The starting design is a nanobody modelled against the AMP-binding enzyme C-terminal domain-containing protein from a Peptococcaceae bacterium, possibly just one domain of that protein. All structures and binding effects here come from computation, and none from measurement.

Target: MMQKKTPERALFNYRELEDYLLTYPSVADVAVLPDLAVGEEVIAYVVPVPGVFDPERLKAFFMKKLKSRNITGFIEYRDSLPRSNTGKLYIRRLLKAVVEEK

Starting nanobody: EVQLVESGGGVVQPGGSLRLSCAASGSIDSSSILAWYRQAPGKQRELVALIYNEDVYQSADSVKGRFTISRVNAKDTVYLQMNSLRPEDTALYYCYMLRFYYRSFRAYWGQGTLVTVSS

Structure prediction before any mutation:
């Protein structure tokens, strides 16, 4: 008996989730990636705006969007994201921070 | 659209070796993240090894030193060399590609190839 991994070869546009989170006032920067430990869930790496923010409200804001897209995920907070001076994400540095810590 | 097709699975005795291959229907470039995952019956899928450019990352201590991921971009192929196989390595092995395209990631999965390690 063959067991197949589902879902199929799906294109998923993480930019939509990033743009959505960037509308929230206490989000200064965000990158959304799959959870590389399992490859299906999403992780939003959020850099909060300095000052007062409510993590539970931001979580609820994110979960509403995830539910509307029938996907699961969670938020991890970071002090900064590894970006070049042109704003491009340095994937190698992020991979080390994410994969090696797990 | 990219399709990933795994091959090389089979039945092998403990201590044996297998080499899994994953052929991509589109070009593999240096910005693609390539990985092998495995899922044993009744278990959660887990990352076995991941390669980005020439940097290799492994998440399972039980496979360190035994499994090696590699890629040959000219052949649009990624490999998993599995040595010193154990019964607990029995699983369906999946090829995975995460491609950064413009401002977003696109994830692709293969259909899986079965590896059975038994006497």

Numbering runs sequentially along each chain, without an antibody scheme. The nanobody sits side-on, with framework Y37, R45 and L47 against the target's L36–E40 stretch, where Y37 and L47 hydrogen-bond to backbone and R45 forms a salt bridge with E40. Its I33 in CDR1 and L50, Y52 and Y57 in CDR2 cover the target helix around L95, while D55 pairs with target R92. CDR3 reaches across to target L11, Y14, R15, L33 and P34.

The first variant combines S31D, Y102S and R106F, and comes out ahead in the prediction. Positions 31 and 102 make no steady contact before or after. R106 lies on target L11, whereas F106 spreads over target E8, R9 and A10. A broad ring may suit that surface, though the gain cannot be assigned to one substitution. This becomes the working design.

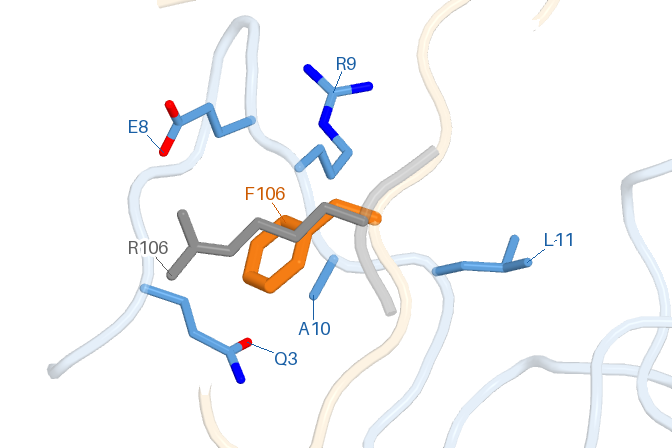
R106F beside target E8–L11, with the old binder laid onto the new pose, the old side chain gray, the new one orange and target residues blue. In every panel, a dashed line is a polar contact in that particular model; only those that persist from model to model count as bonds in the text.

Adding N53S, Y96I and Y108D is predicted to be severely damaging, and they are dropped. The variant has no reliable placement, so only the old contacts can guide us. N53 and Y108 merely graze the target, but Y96 rests on target G39 and hydrogen-bonds to its backbone, which isoleucine's side chain cannot do.

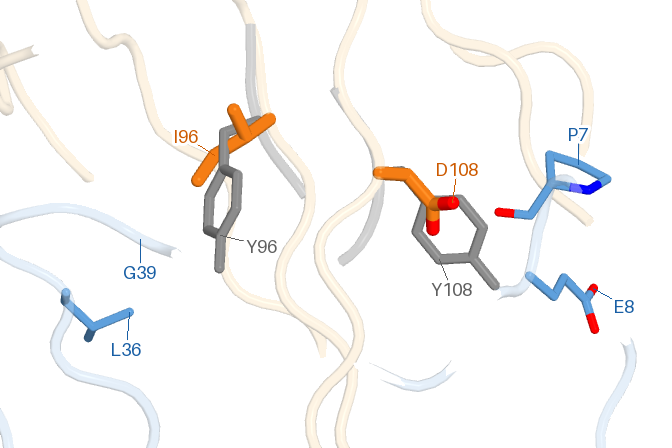
Y108D and Y96I near target P7, E8, L36 and G39, with the variant laid onto the earlier pose.

With Q58S, F105H and F106R, the design comes out behind in the prediction, so none is kept. Position 58 stays marginal. H105 bonds to the backbone of target V32 but lacks F105's backbone hydrogen bonds with target L11 and F12. R106 gives up the phenylalanine's packing and only brushes target Y14. CDR3 seems less well seated.

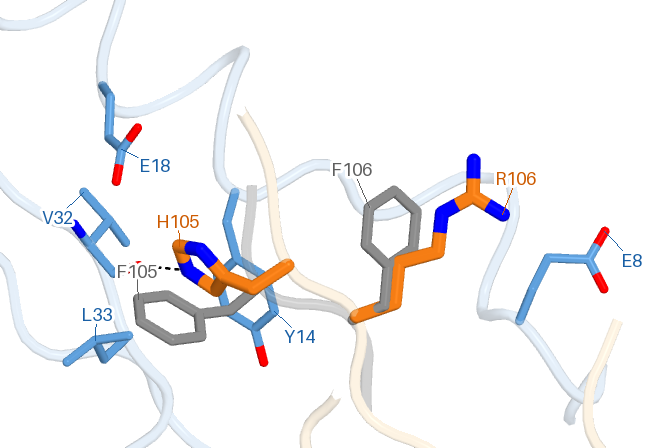
F105H and F106R near target E8, Y14, V32 and L33, with the old binder laid onto the new pose.

Y57R and S104P fall far behind in the prediction and are discarded. Y57 covers target L95, K96 and V99 and bonds to the backbone of R92; arginine holds none of this, perhaps repelled by the positively charged helix. P104 only skims target F12, and the whole binder shifts.

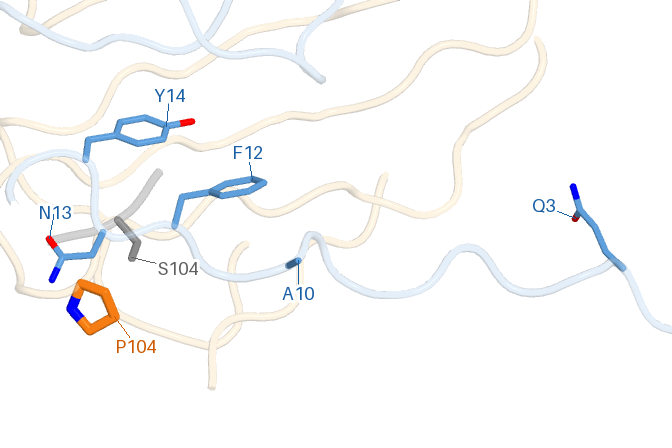
S104P beside target A10, F12, N13 and Y14.

The combination I33N, R103G and F105P is predicted to do heavy damage and is set aside. No dependable pose emerges. Asparagine is a polar replacement for I33's hydrophobic contact with target L95, and proline lacks both F105's aromatic ring and its backbone NH. Glycine removes R103's packing on target R15. Any of these could contribute.

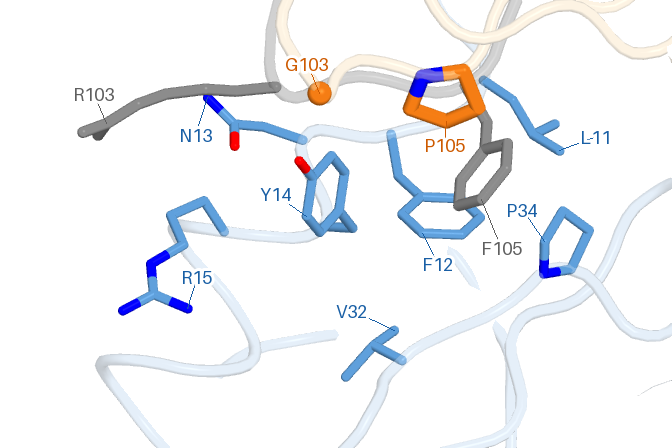
F105P and R103G near target L11–R15, with the variant laid onto the earlier pose.

For Y52R, Y96V and S104F, the prediction is strongly unfavorable, and the working design stands. The binder's position is again uncertain. Y52 ordinarily lies across target I91, R92 and L95, so arginine would bring like charges together. Valine also removes Y96's hydroxyl, while S104 has only glancing contacts to lose.

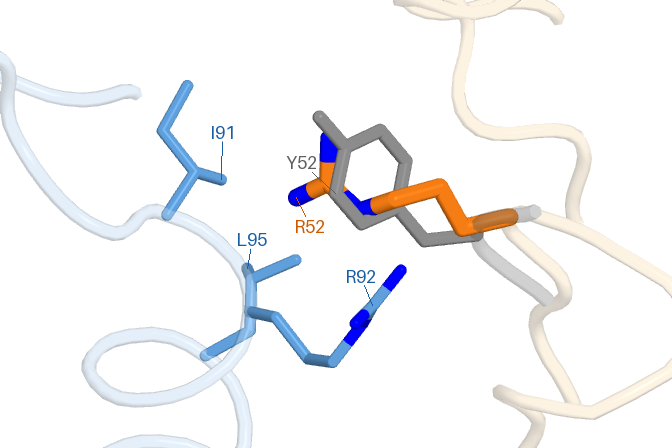
Y52R beside target I91, R92 and L95, with the variant laid onto the earlier pose.

N53G, S104G and F105Q are predicted to be advantageous, and all are carried forward. The glycines make little contact, but the binder resettles. Q105 trades much of the phenylalanine's packing for hydrogen bonds, its backbone engaging target N13 and Y14 and its side chain reaching target E18 and the backbone of V32. Binder L98 gains target Y14, F100 gains target L33, and the S102 backbone bonds to target R15. Glycine's flexibility at 104 may permit this more polar fit.

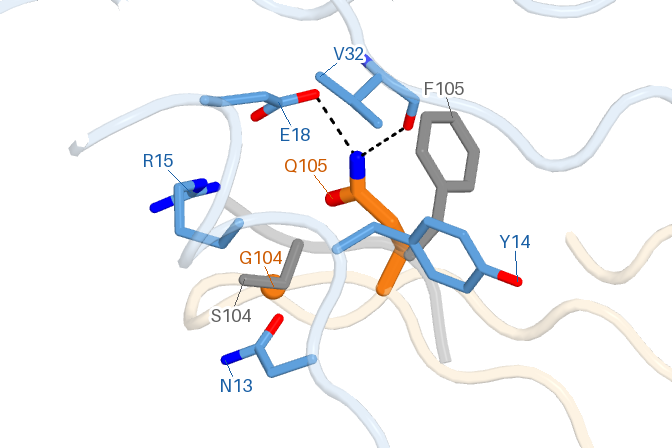
F105Q and S104G near target N13, Y14, R15, E18 and V32, with the old binder laid onto the new pose.

Next, L50F, Y52M and F106L come out far behind in the prediction and are rejected. F50 gains packing on target L36 and V99, but M52 slides from target I91 toward K96. L106 lets go of target F12 and N13 and scarcely reaches L11. Binder D31 also loses a salt bridge it has acquired with target K88, so better local packing appears to be outweighed.

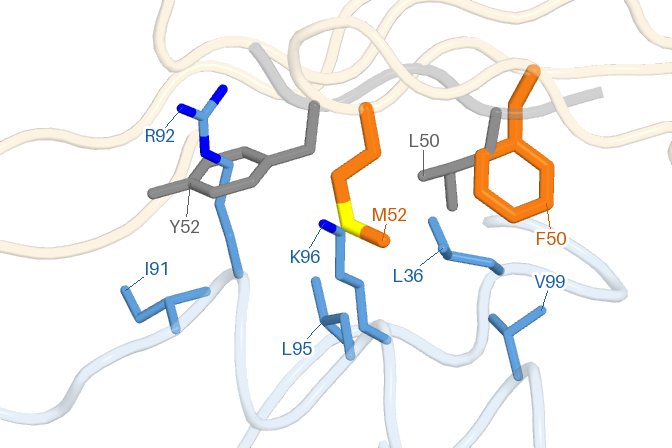
Y52M and L50F near target L36, I91, R92, L95, K96 and V99.

Y96I, F106W and Y108L are predicted to be very damaging, leaving the working design unchanged. I96 loses the tyrosine's light contacts, W106 no longer packs on target F12, and L108 lies on target A10 and L11. Despite a new backbone bond from binder A107, the backbones of S102, R103 and Q105 lose bonds to target R15 or N13. R103 also ends up near the like-charged R15, suggesting a poorer loop fit.

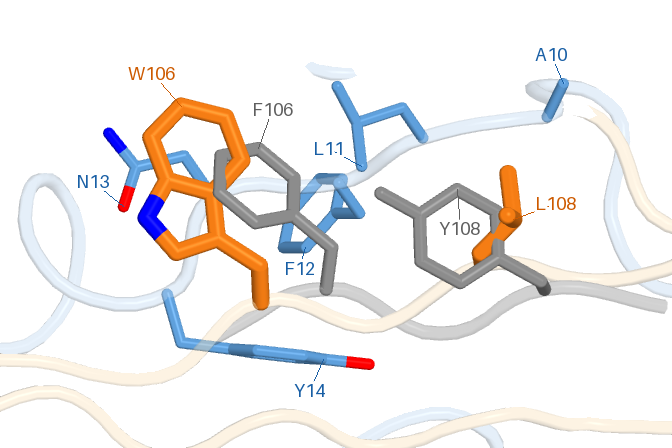
F106W and Y108L along target A10–Y14.

The prediction puts Y52W, D55W and L98Y far behind, and they go no further. W52 keeps the tyrosine's partners and Y98 adds a hydrogen bond to target Y14, but W55 exchanges the salt bridge with target R92 for packing on L95 and K96. The binder moves, and its D31 and I33 lose their contacts. The added bulk may pry CDR1 away.

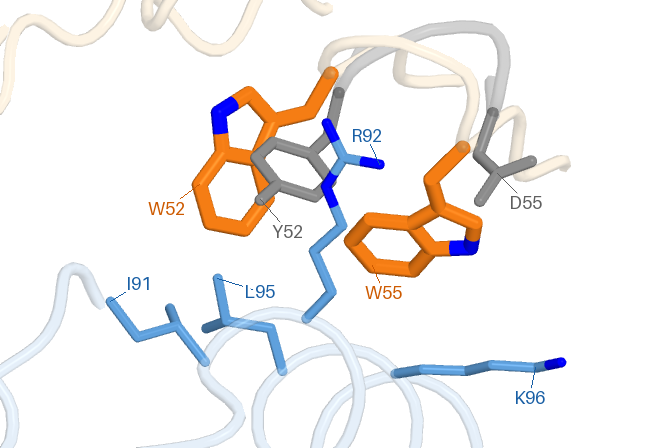
Y52W and D55W against target I91, R92, L95 and K96.

D55E with Q58A comes out ahead in the prediction, giving a new working design. E55 preserves the salt bridge to target R92, and A58 just grazes target V99. Binder Y57 moves off V99 onto target R92 and K96. These modest rearrangements do not clearly explain the gain.

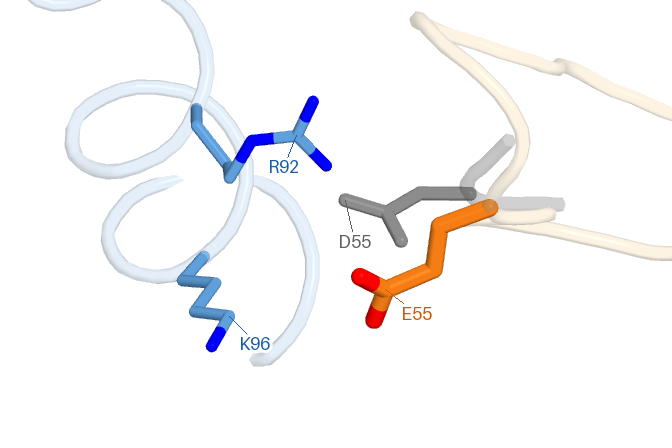
D55E beside target R92 and K96.

A large predicted setback follows from I33F, Y52F and Y96L, which are not retained. F33 keeps target L95 but loses I91, F52 holds only target R92, and L96 gives up the tyrosine's contact with target L36. Binder L50 and D31 lose their partners too, so the interface appears to loosen broadly.

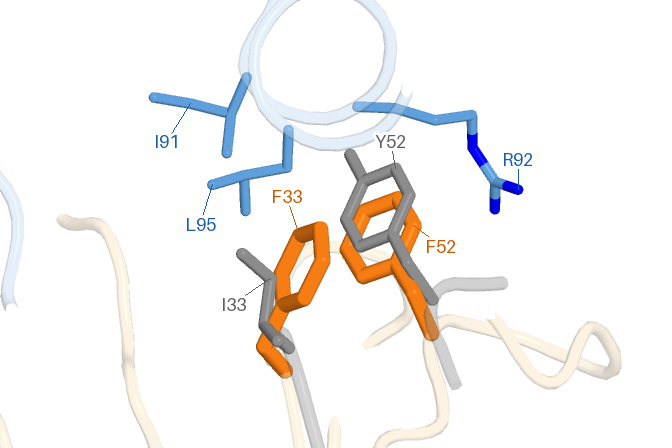
I33F and Y52F near target I91, R92 and L95.

L50D and Y108F are likewise predicted to be highly damaging and are left out. F108 packs on target L11 just as the tyrosine does. D50, however, abandons target L36 and L95, and binder I33 and Y52 lose some packing. Placing a charge against those leucines is the likelier cause.

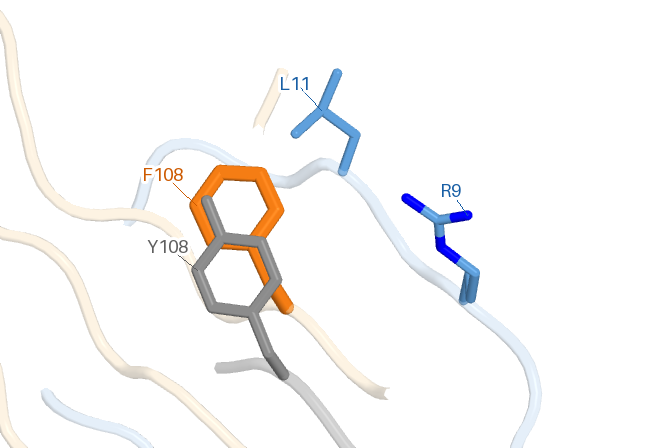
Y108F beside target R9 and L11.

The variant with I33V, Y52V, Y57I and Y101T is predicted to be advantageous and becomes the working design. The smaller residues touch less of the target: V33 keeps L95, V52 keeps R92, and I57 keeps L95 and K96. But binder E55 now forms salt bridges with both target R92 and K96, and the T101 backbone bonds to target R15. These gains may offset the lost packing and Q105's lost bond to target V32.

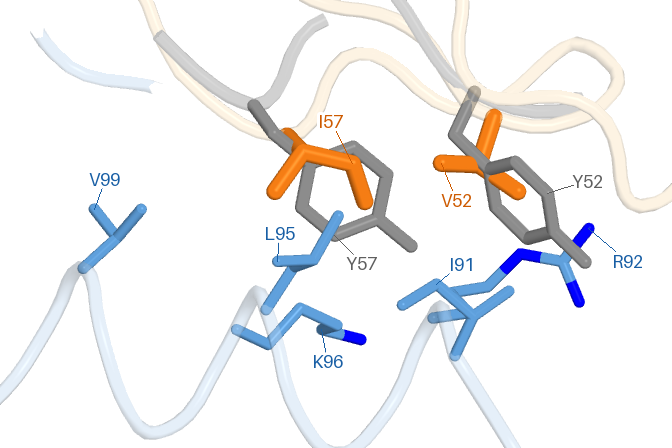
Y57I and Y52V against target I91, R92, L95, K96 and V99.

D31Y and F106S come out far behind in the prediction and are not adopted. Y31 packs on target K88, L89 and I91 and bonds to the L89 backbone, but sacrifices the K88 salt bridge. S106 cannot match the phenylalanine's packing on target F12 and N13, and binder T101 and Q105 lose bonds to target R15. Either substitution could be responsible.

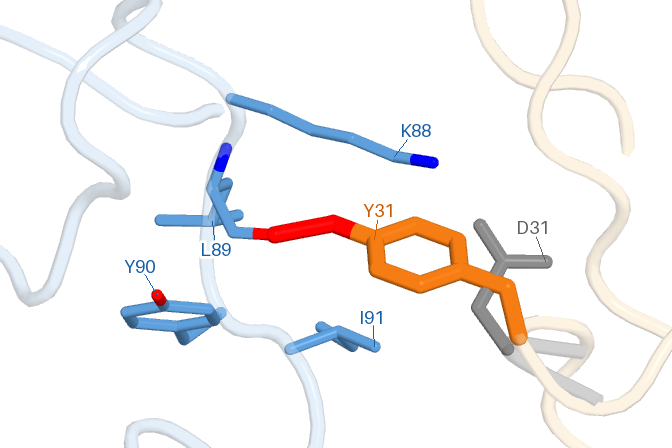
D31Y beside target K88–I91.

V52L, F100W and S102D are predicted to be damaging, and the working design stays. Each keeps its old partners: L52 target R92, W100 target L33 and I91, and D102 target R15. Binder V33, E55 and Y96 lose packing, perhaps through crowding, but the substituted residues' own contacts offer no explanation.

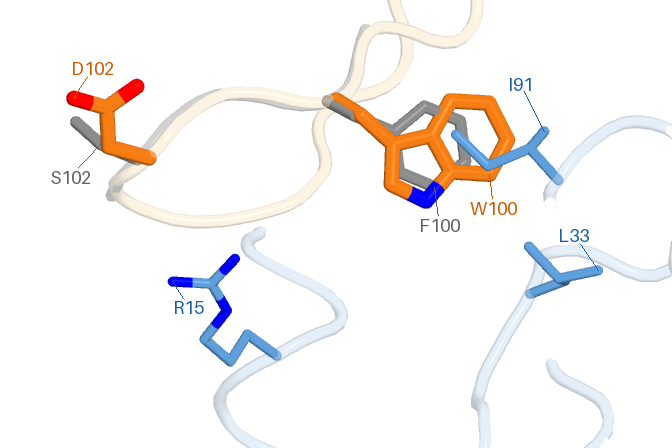
F100W and S102D near target R15, L33 and I91.

The best design overall is therefore the one completed by I33V, Y52V, Y57I and Y101T. It also carries S31D, N53G, D55E, Q58A, Y102S, S104G, F105Q and R106F, and comes out far ahead of the start in the prediction, with a confidently modelled interface.

Final nanobody: EVQLVESGGGVVQPGGSLRLSCAASGSIDSDSVLAWYRQAPGKQRELVALIVGEEVIASADSVKGRFTISRVNAKDTVYLQMNSLRPEDTALYYCYMLRFTSRGQFAYWGQGTLVTVSS

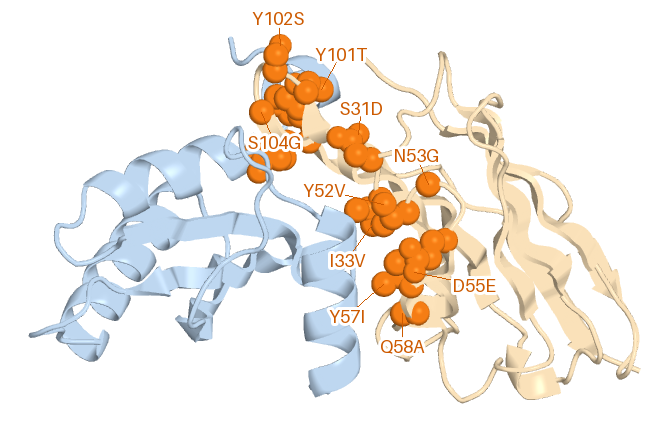
The final complex, with the target pale blue, the binder pale orange and side chains that differ from the start as orange spheres.

Against this target, the predictions favor keeping framework Y37, R45 and L47 on the target's L36–E40 stretch, with hydrophobic L50 and aromatic Y96 against target L36. They favor acids at binder 31 and 55, facing target K88, R92 and K96, and compact hydrophobic residues at 33, 52 and 57 along the helix. In CDR3, they favor L98 and F100 on the target's Y14, L33, P34 and I91 surface, glycine at 104, a hydrogen-bonding glutamine at 105 and phenylalanine at 106, with the loop backbone engaging target N13–R15.

They disfavor arginine facing the basic helix, a charge at 50, added bulk at 33, 52 or 55, proline at 104 or 105, and replacing Y96 or F106. Because substitutions always arrive together, these preferences are inferences from combinations, and whether any of these designs really binds remains unknown.